The surface that the nanobody came to cover on its target, a DUF2726 domain-containing protein from Enterobacteriaceae, was mostly helical. It brought together residues from near both ends of the chain, mixing leucines and a tyrosine with charged side chains.

Target sequence: MDTKLRQLMSDEELEFFSHLTRLCPEGMIPLARIKLTEFVFPLAEYGTDLFYHDFKELNKLTVPFLIYSFKKKKPVCVIYYLKDNKVGFNDSLESWLENCQISLFKIESPKDLYLNEDFLSVLEGE

Starting nanobody (VHH): EVQLVESGGGVVQPGGSLRLSCVASRIGFSRSTFAWYRQTPGNQRDWLATIFSDGETVYADSVKGRFTVSRDNAKNTVYLQMNSLRPEDTALYYCRDFNRGYWGQGTLVTVSS

Predicted structure:
């Protein structure tokens, strides 16, 4: 099987990601394009029909950006950059993340990161 | 305790200039990212400018070309040079340390004839 390189992020996404990287304090790191089921799982018991039904819904999503905390050993927020709306979004995502104590932010331009006090408070020390 | 102390505010005529200072904790200053904000009564804080630990800067469109942020790591101080001041620049100006999440008490700038 022959393969070729595919660009992971558009130039606009790379610029946005660079802002996240520069804003993150020591002990936190931004990550891009993480399958939701890597860090969010159904509450339903494994092996039940409800578990597989719910897992299928979660497994449809890849979040575009998140901030991971090494101290808390989990993501603390997920970020959608609205200029790149090709990444899937689900209306229930905010509630699913809230159940896991993960904030959701929708950002229209990189400068909005510096104006969003709720987002900036997530980056404050633990 | 980490404290940020802003200074340099005052009354100035339109078209005038002021330089604000923000003195921060000596510990960790050179690795910290700082930003300037302002607030008018009854409104939320507006972001103005950020200076990163490597000296790179980002400005809000409303102040680009008129305001310049800089830092002096030897003095643990961040500056905001404000030129071509307008009455709408009248506000309480704040400094923020992003790596520690602290705000200063603010310094008042009044631009009036």

All structures here were predicted, and every effect on binding was inferred by scoring the modelled interface, so nothing was measured. Residues are numbered sequentially along each chain, without an antibody scheme. Each design was made from the current lead, initially the starting nanobody, which could not be placed reliably on the target.

Phe52Tyr, in CDR2, underperformed the starting nanobody in silico. The replacement added only a hydroxyl to the ring, but neither version had a dependable pose, so no contact could account for the loss.

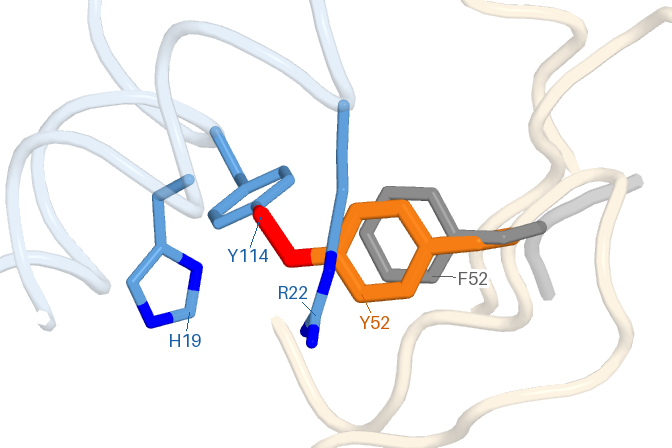
Phe52Tyr near target His19, Arg22 and Tyr114, with the old side chain in gray, the new one in orange and target residues in blue. Each close-up shows one of several predicted models, with close polar atoms joined by dashes; the text goes by what most predictions agree on, which may be fewer bonds.

With Phe98Ala, in CDR3, computed binding went down. Cutting the ring back to a methyl group removed much hydrophobic surface, though the placement was too uncertain, before and after, to say what that surface had touched.

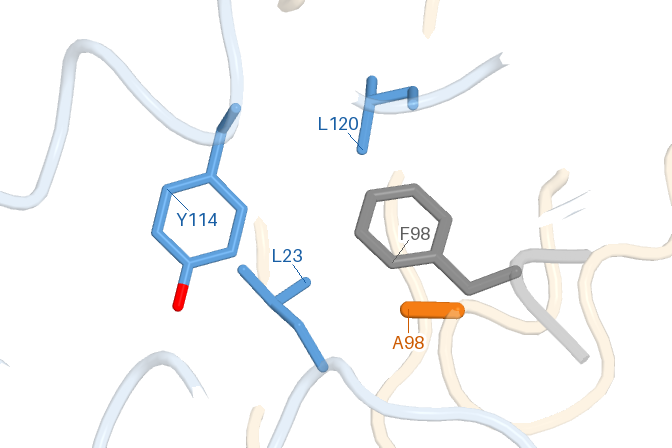
Phe98Ala, shown with target Leu23, Tyr114 and Leu120.

Tyr59Lys, in CDR2, was favored by the calculation and became the current lead. The nanobody now adopted a credible pose, yet Lys59 made no persistent contact with the target. Any benefit from exchanging an aromatic ring for a flexible, positive side chain was presumably indirect.

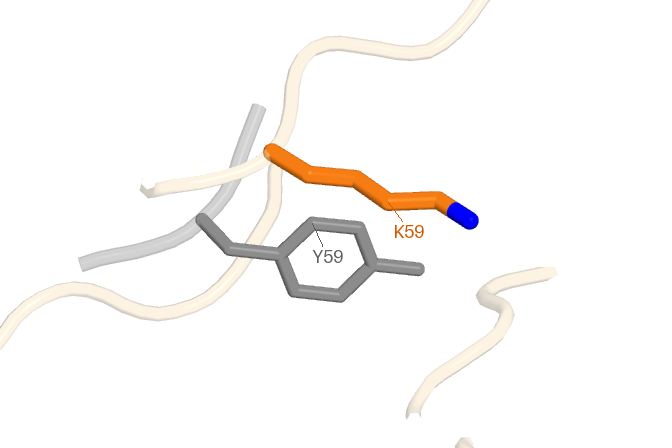
Tyr59Lys, with no target residue near enough to be drawn.

Arg31Lys/Phe52Ser, spanning CDR1 and CDR2, was far inferior by the score. In the current lead, Arg31 formed a salt bridge with target Glu26 and Phe52 lay against target Arg22; with both replaced, the pose became unreliable. Lysine kept the charge while serine gave up the ring, which made position 52 the likelier cause, but the effects were not separated.

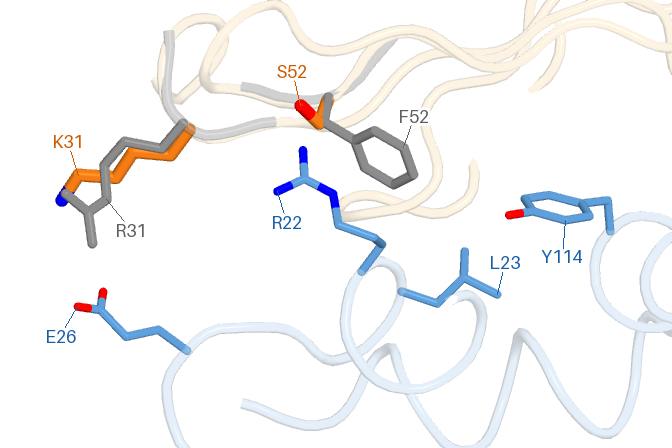
Arg31Lys/Phe52Ser laid onto the earlier design's pose, with target Arg22, Leu23, Glu26 and Tyr114.

Phe52Arg was expected to be a much weaker binder than the current lead. The ring that had rested on target Arg22 was gone, and no convincing arrangement remained. An aromatic face is a good partner for an arginine, whereas another guanidinium group would probably be repelled.

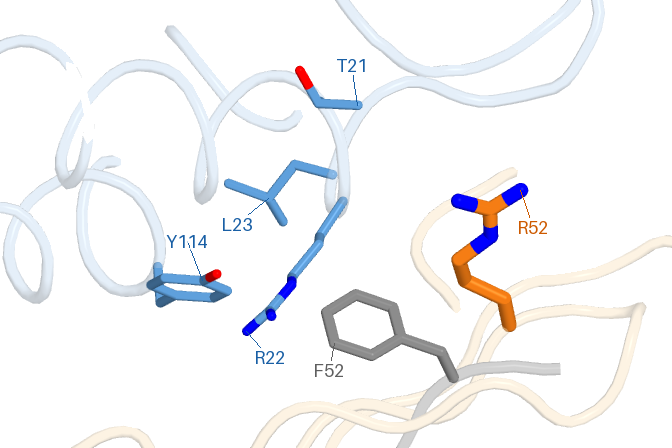
Phe52Arg beside target Thr21, Arg22, Leu23 and Tyr114.

The calculation disfavored Asp54Gly, in CDR2. Asp54 had made a salt bridge with target Arg22, and the glycine variant could not be positioned with confidence. Losing the carboxylate likely left that arginine less well paired, and glycine may also have loosened the loop.

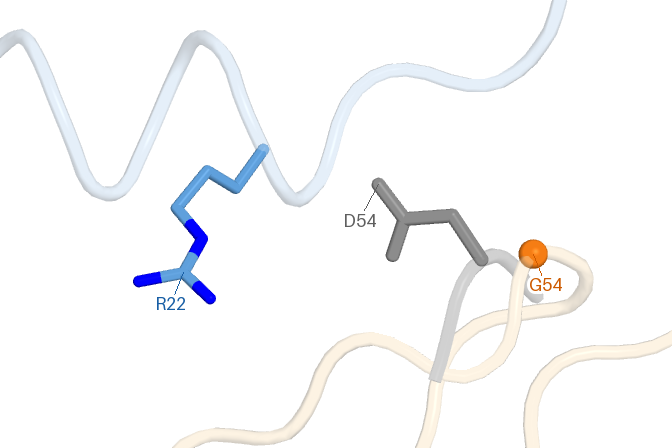
Asp54Gly and target Arg22.

Gly101Ala, in CDR3, lowered computed binding. Gly101 had hydrogen-bonded through its backbone to target Glu124, and with alanine the pose was in doubt. Alanine has the same backbone groups, so its methyl may have crowded the site or discouraged a conformation that glycine adopts easily.

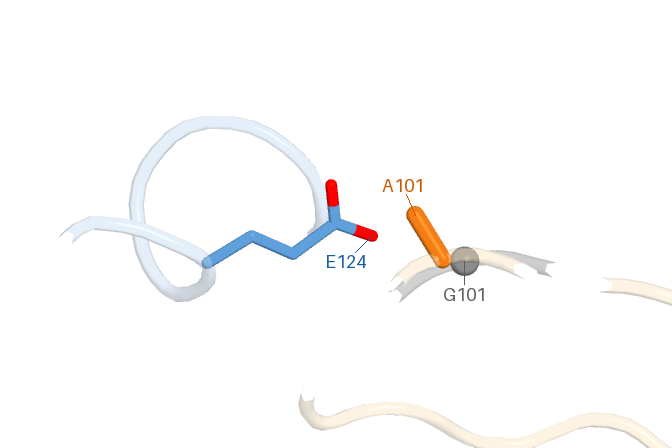
Gly101Ala superimposed on the earlier design's pose, next to target Glu124.

Phe52Asp underperformed by a wide margin in silico. A carboxylate might seem a natural partner for target Arg22, but trading the ring's packing for it left no well-defined complex. This suggested that the position needed a broad nonpolar surface more than a complementary charge.

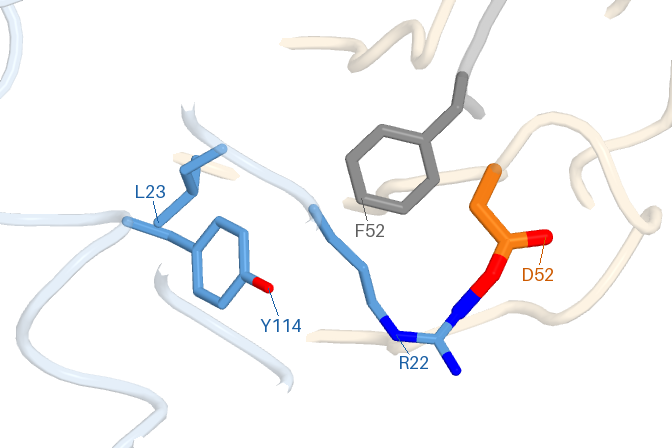
Phe52Asp with target Arg22, Leu23 and Tyr114.

For Phe52Lys, computed binding fell sharply. Again the ring against target Arg22 was removed, and again the placement became uncertain. Charge repulsion may have contributed, but since both signs of charge had fared badly, loss of the phenyl ring was the simpler shared explanation.

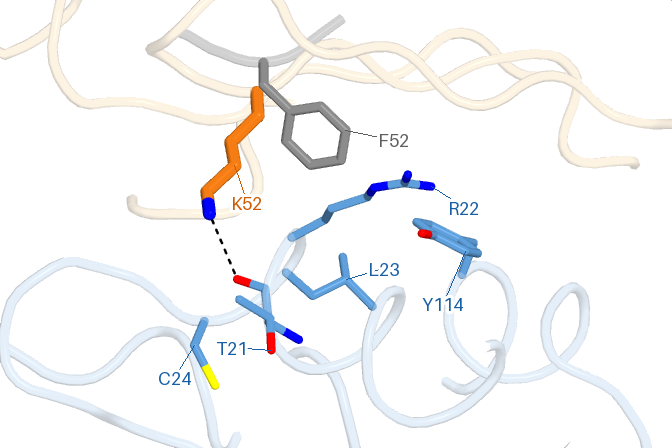
Phe52Lys among target Thr21, Arg22, Leu23, Cys24 and Tyr114.

Thr50Glu, in CDR2, was strongly disfavored by the calculation. Thr50 had sat against target Tyr114, while the variant had no trustworthy pose. A longer, charged side chain was probably hard to accommodate there, since partly burying a carboxylate costs it its hydration.

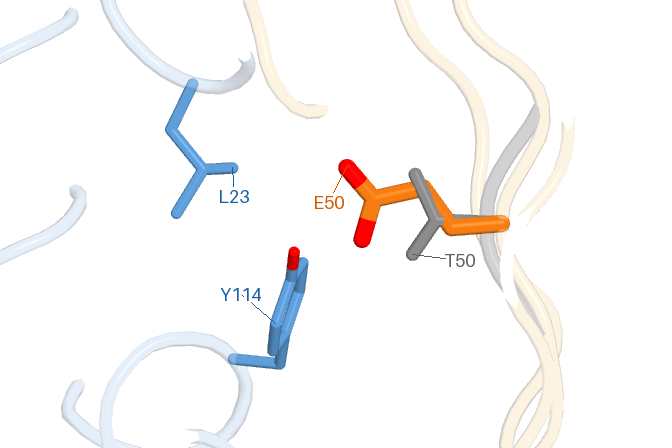
Thr50Glu laid onto the earlier design's pose, with target Leu23 and Tyr114.

Phe98Gln outperformed the current lead in silico and was carried forward alongside Lys59. Phe98 had touched target Leu23, Tyr114 and Leu120, of which glutamine kept only Leu120. Elsewhere, binder Arg45 took over from Arg96 in pairing with target Glu117, binder Tyr37 left target Leu115, and binder Asp46 lost its salt bridge to target Lys111. The interface had rearranged, but these contacts, mostly losses, did not explain the gain.

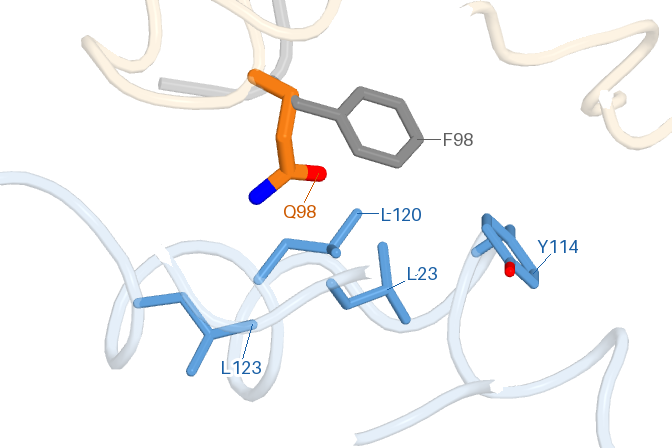
Phe98Gln facing target Leu23, Tyr114, Leu120 and Leu123.

Thr50Trp/Arg96Gly, in CDR2 and CDR3, gave what was expected to be a far weaker binder. In the current lead, Thr50 contacted target Tyr114 and Arg96 formed a salt bridge with target Glu124; the variant found no reliable placement. The bulky indole may have been too large, or the missing arginine may have cost an electrostatic anchor, and this design could not distinguish between them.

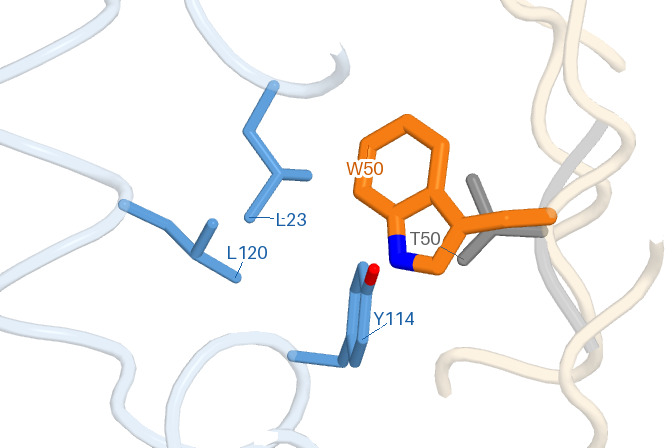
Thr50Trp with target Leu23, Tyr114 and Leu120.

With Asn99Tyr, in CDR3, computed binding went up, and this design became the current lead. Asn99 had made a backbone-to-backbone hydrogen bond with target Gly125. Tyrosine instead hydrogen-bonded to the backbone of target Leu23 and packed against target Leu23, Leu123 and Glu124, so a large ring with a polar tip seemed well suited to this spot.

The wider interface shifted too. Binder Tyr37 returned to target Leu115, and binder Asp46 and Arg96 regained their salt bridges with target Lys111 and Glu117, respectively. Binder Arg45 released Glu117, while binder Thr50 and Val58 drew away from target Tyr114.

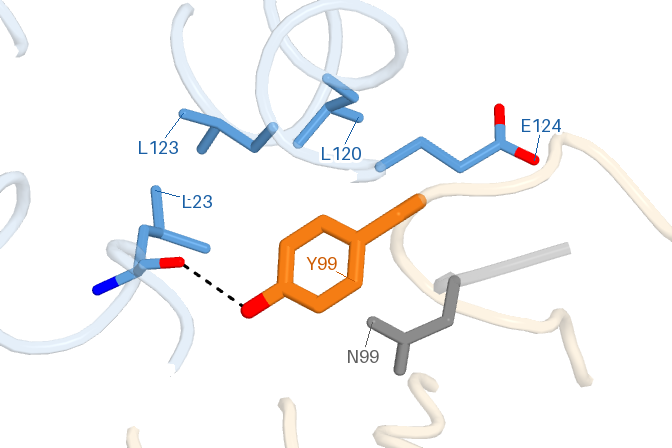
Asn99Tyr, with the old binder laid onto the new pose beside target Leu23, Leu120, Leu123 and Glu124.

Glu56Ile, in CDR2, was inferior by the score. Isoleucine still lay against target Arg22 but could not reproduce the glutamate's salt bridge to it. New packing of binder Arg96 on target Glu117, and of binder Tyr99 on target Leu120, did not compensate. As at position 54, negative charge near that arginine appeared to matter.

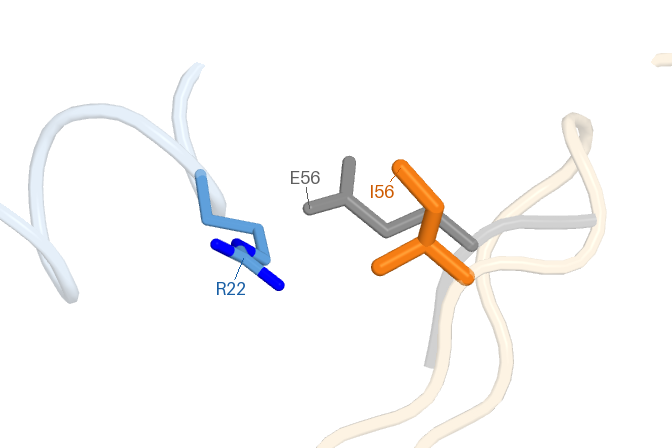
Glu56Ile next to target Arg22.

Gly28Asp/Gln98Phe was superior by the score, and both replacements passed into the current lead. Position 28, in CDR1, had no lasting target contact as either residue. The restored Phe98 reached target Leu23 and Tyr114 as well as Leu120, and binder Glu56, Val58 and Arg96 gained packing on target Arg22, Tyr114 and Glu117, respectively. Fuller hydrophobic coverage was a plausible reason, but glutamine had been preferred before Tyr99 arrived, and Asp28 could have acted indirectly. Neither replacement could be credited alone.

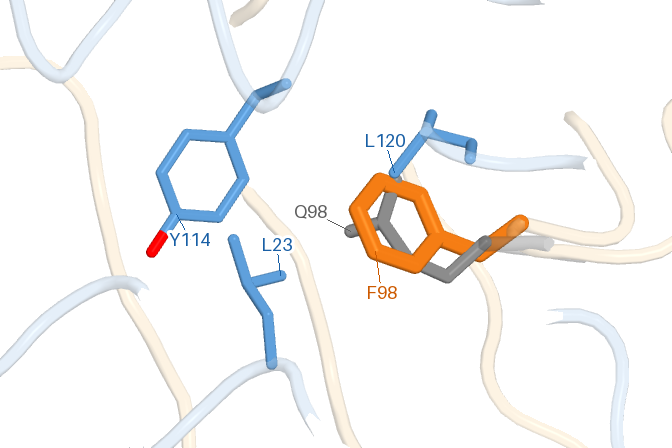
Gln98Phe with target Leu23, Tyr114 and Leu120.

Tyr99Thr sent computed binding steeply down. Tyr99 had hydrogen-bonded to the backbone of target Leu23 and leaned on Leu123 and Glu124, whereas threonine only grazed target Glu124 and Gly125. Binder Val58, Arg96 and Phe98 also lost packing on target Tyr114, Glu117 and Leu120, respectively, although binder Thr50 met Tyr114 and Arg96 paired with Glu124. Threonine kept a hydroxyl but apparently lacked the reach to use it in the same way.

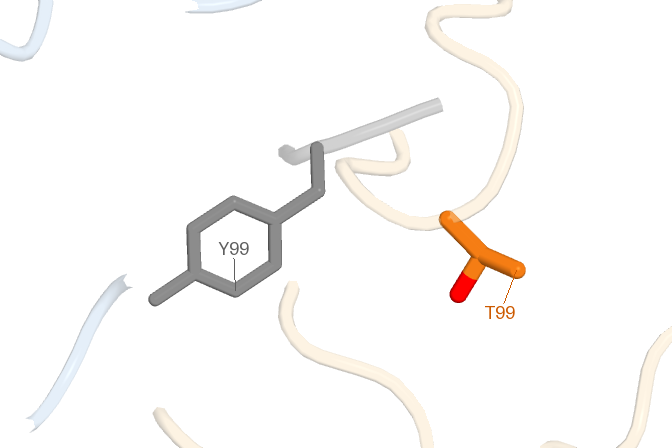
Tyr99Thr, with the old binder laid onto the new pose and no target residue close enough to be drawn.

The calculation heavily disfavored Tyr99Met. Methionine retained contact with target Leu123 but lost the hydrogen bond to Leu23 and the packing on Glu124. Binder Thr50 replaced Val58 against target Tyr114, and binder Arg96 and Arg100 stopped packing on target Glu117 and Glu124, respectively. Length and hydrophobicity alone seemed insufficient, pointing to tyrosine's combination of rigid ring and hydroxyl.

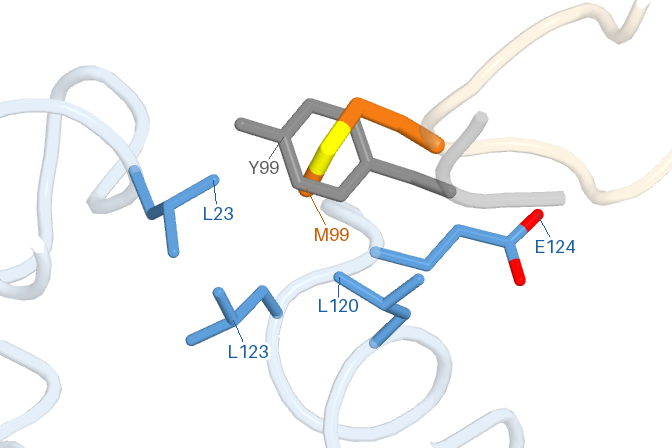
Tyr99Met among target Leu23, Leu120, Leu123 and Glu124.

Phe98Val was about level with the current lead in silico and was not adopted. Valine kept the contact with target Leu120 while giving up Leu23 and Tyr114. Binder Trp103 gained a hydrogen bond to target Glu117, and binder Val58 slipped off target Tyr114. The new bond may have offset the lost packing, or the ring's extra reach may have added little.

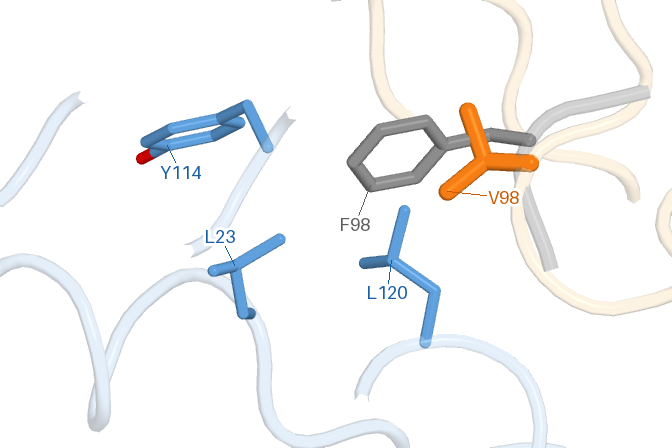
Phe98Val beside target Leu23, Tyr114 and Leu120.

The best design overall was therefore Gly28Asp/Tyr59Lys/Asn99Tyr, with position 98 back at its original phenylalanine. It had a confidently predicted interface and was expected to be a far stronger binder than the starting nanobody.

Final sequence: EVQLVESGGGVVQPGGSLRLSCVASRIDFSRSTFAWYRQTPGNQRDWLATIFSDGETVKADSVKGRFTVSRDNAKNTVYLQMNSLRPEDTALYYCRDFYRGYWGQGTLVTVSS

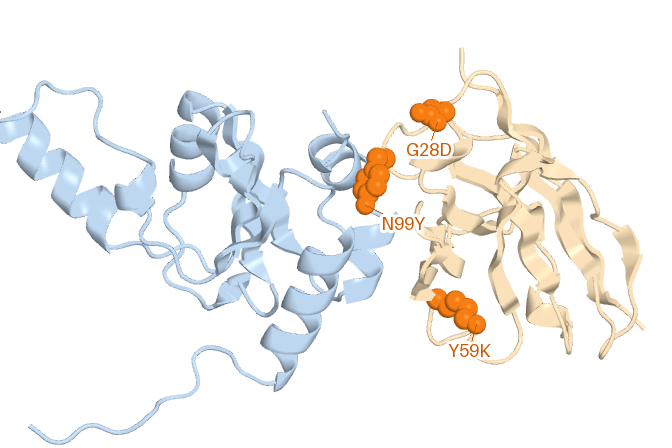
The whole final complex, with the target in pale blue, the binder in pale orange and the side chains that differ from the start as orange spheres.

Taken together, the predictions favored a binder that surrounded target Arg22 with a phenyl ring at position 52 and acidic side chains at 54 and 56. They also favored tyrosine at binder position 99, hydrogen-bonded to the backbone of target Leu23 and resting on Leu123 and Glu124. Binder position 98 was more permissive: phenylalanine, valine and glutamine all reached target Leu120, although alanine was disfavored in the starting nanobody. Lysine was preferred to tyrosine at binder position 59 without any steady contact to explain it.

Around this core, binder Tyr37, Trp47 and Val58 covered the patch formed by target Tyr114 and Leu115, while binder Asp46 and Arg96 paired with target Lys111 and Glu117, though none of these binder residues was tested singly. The calculations argued against charged residues or tyrosine at binder position 52, glutamate at 50, alanine at 101, threonine or methionine at 99, and removal of either acid facing target Arg22.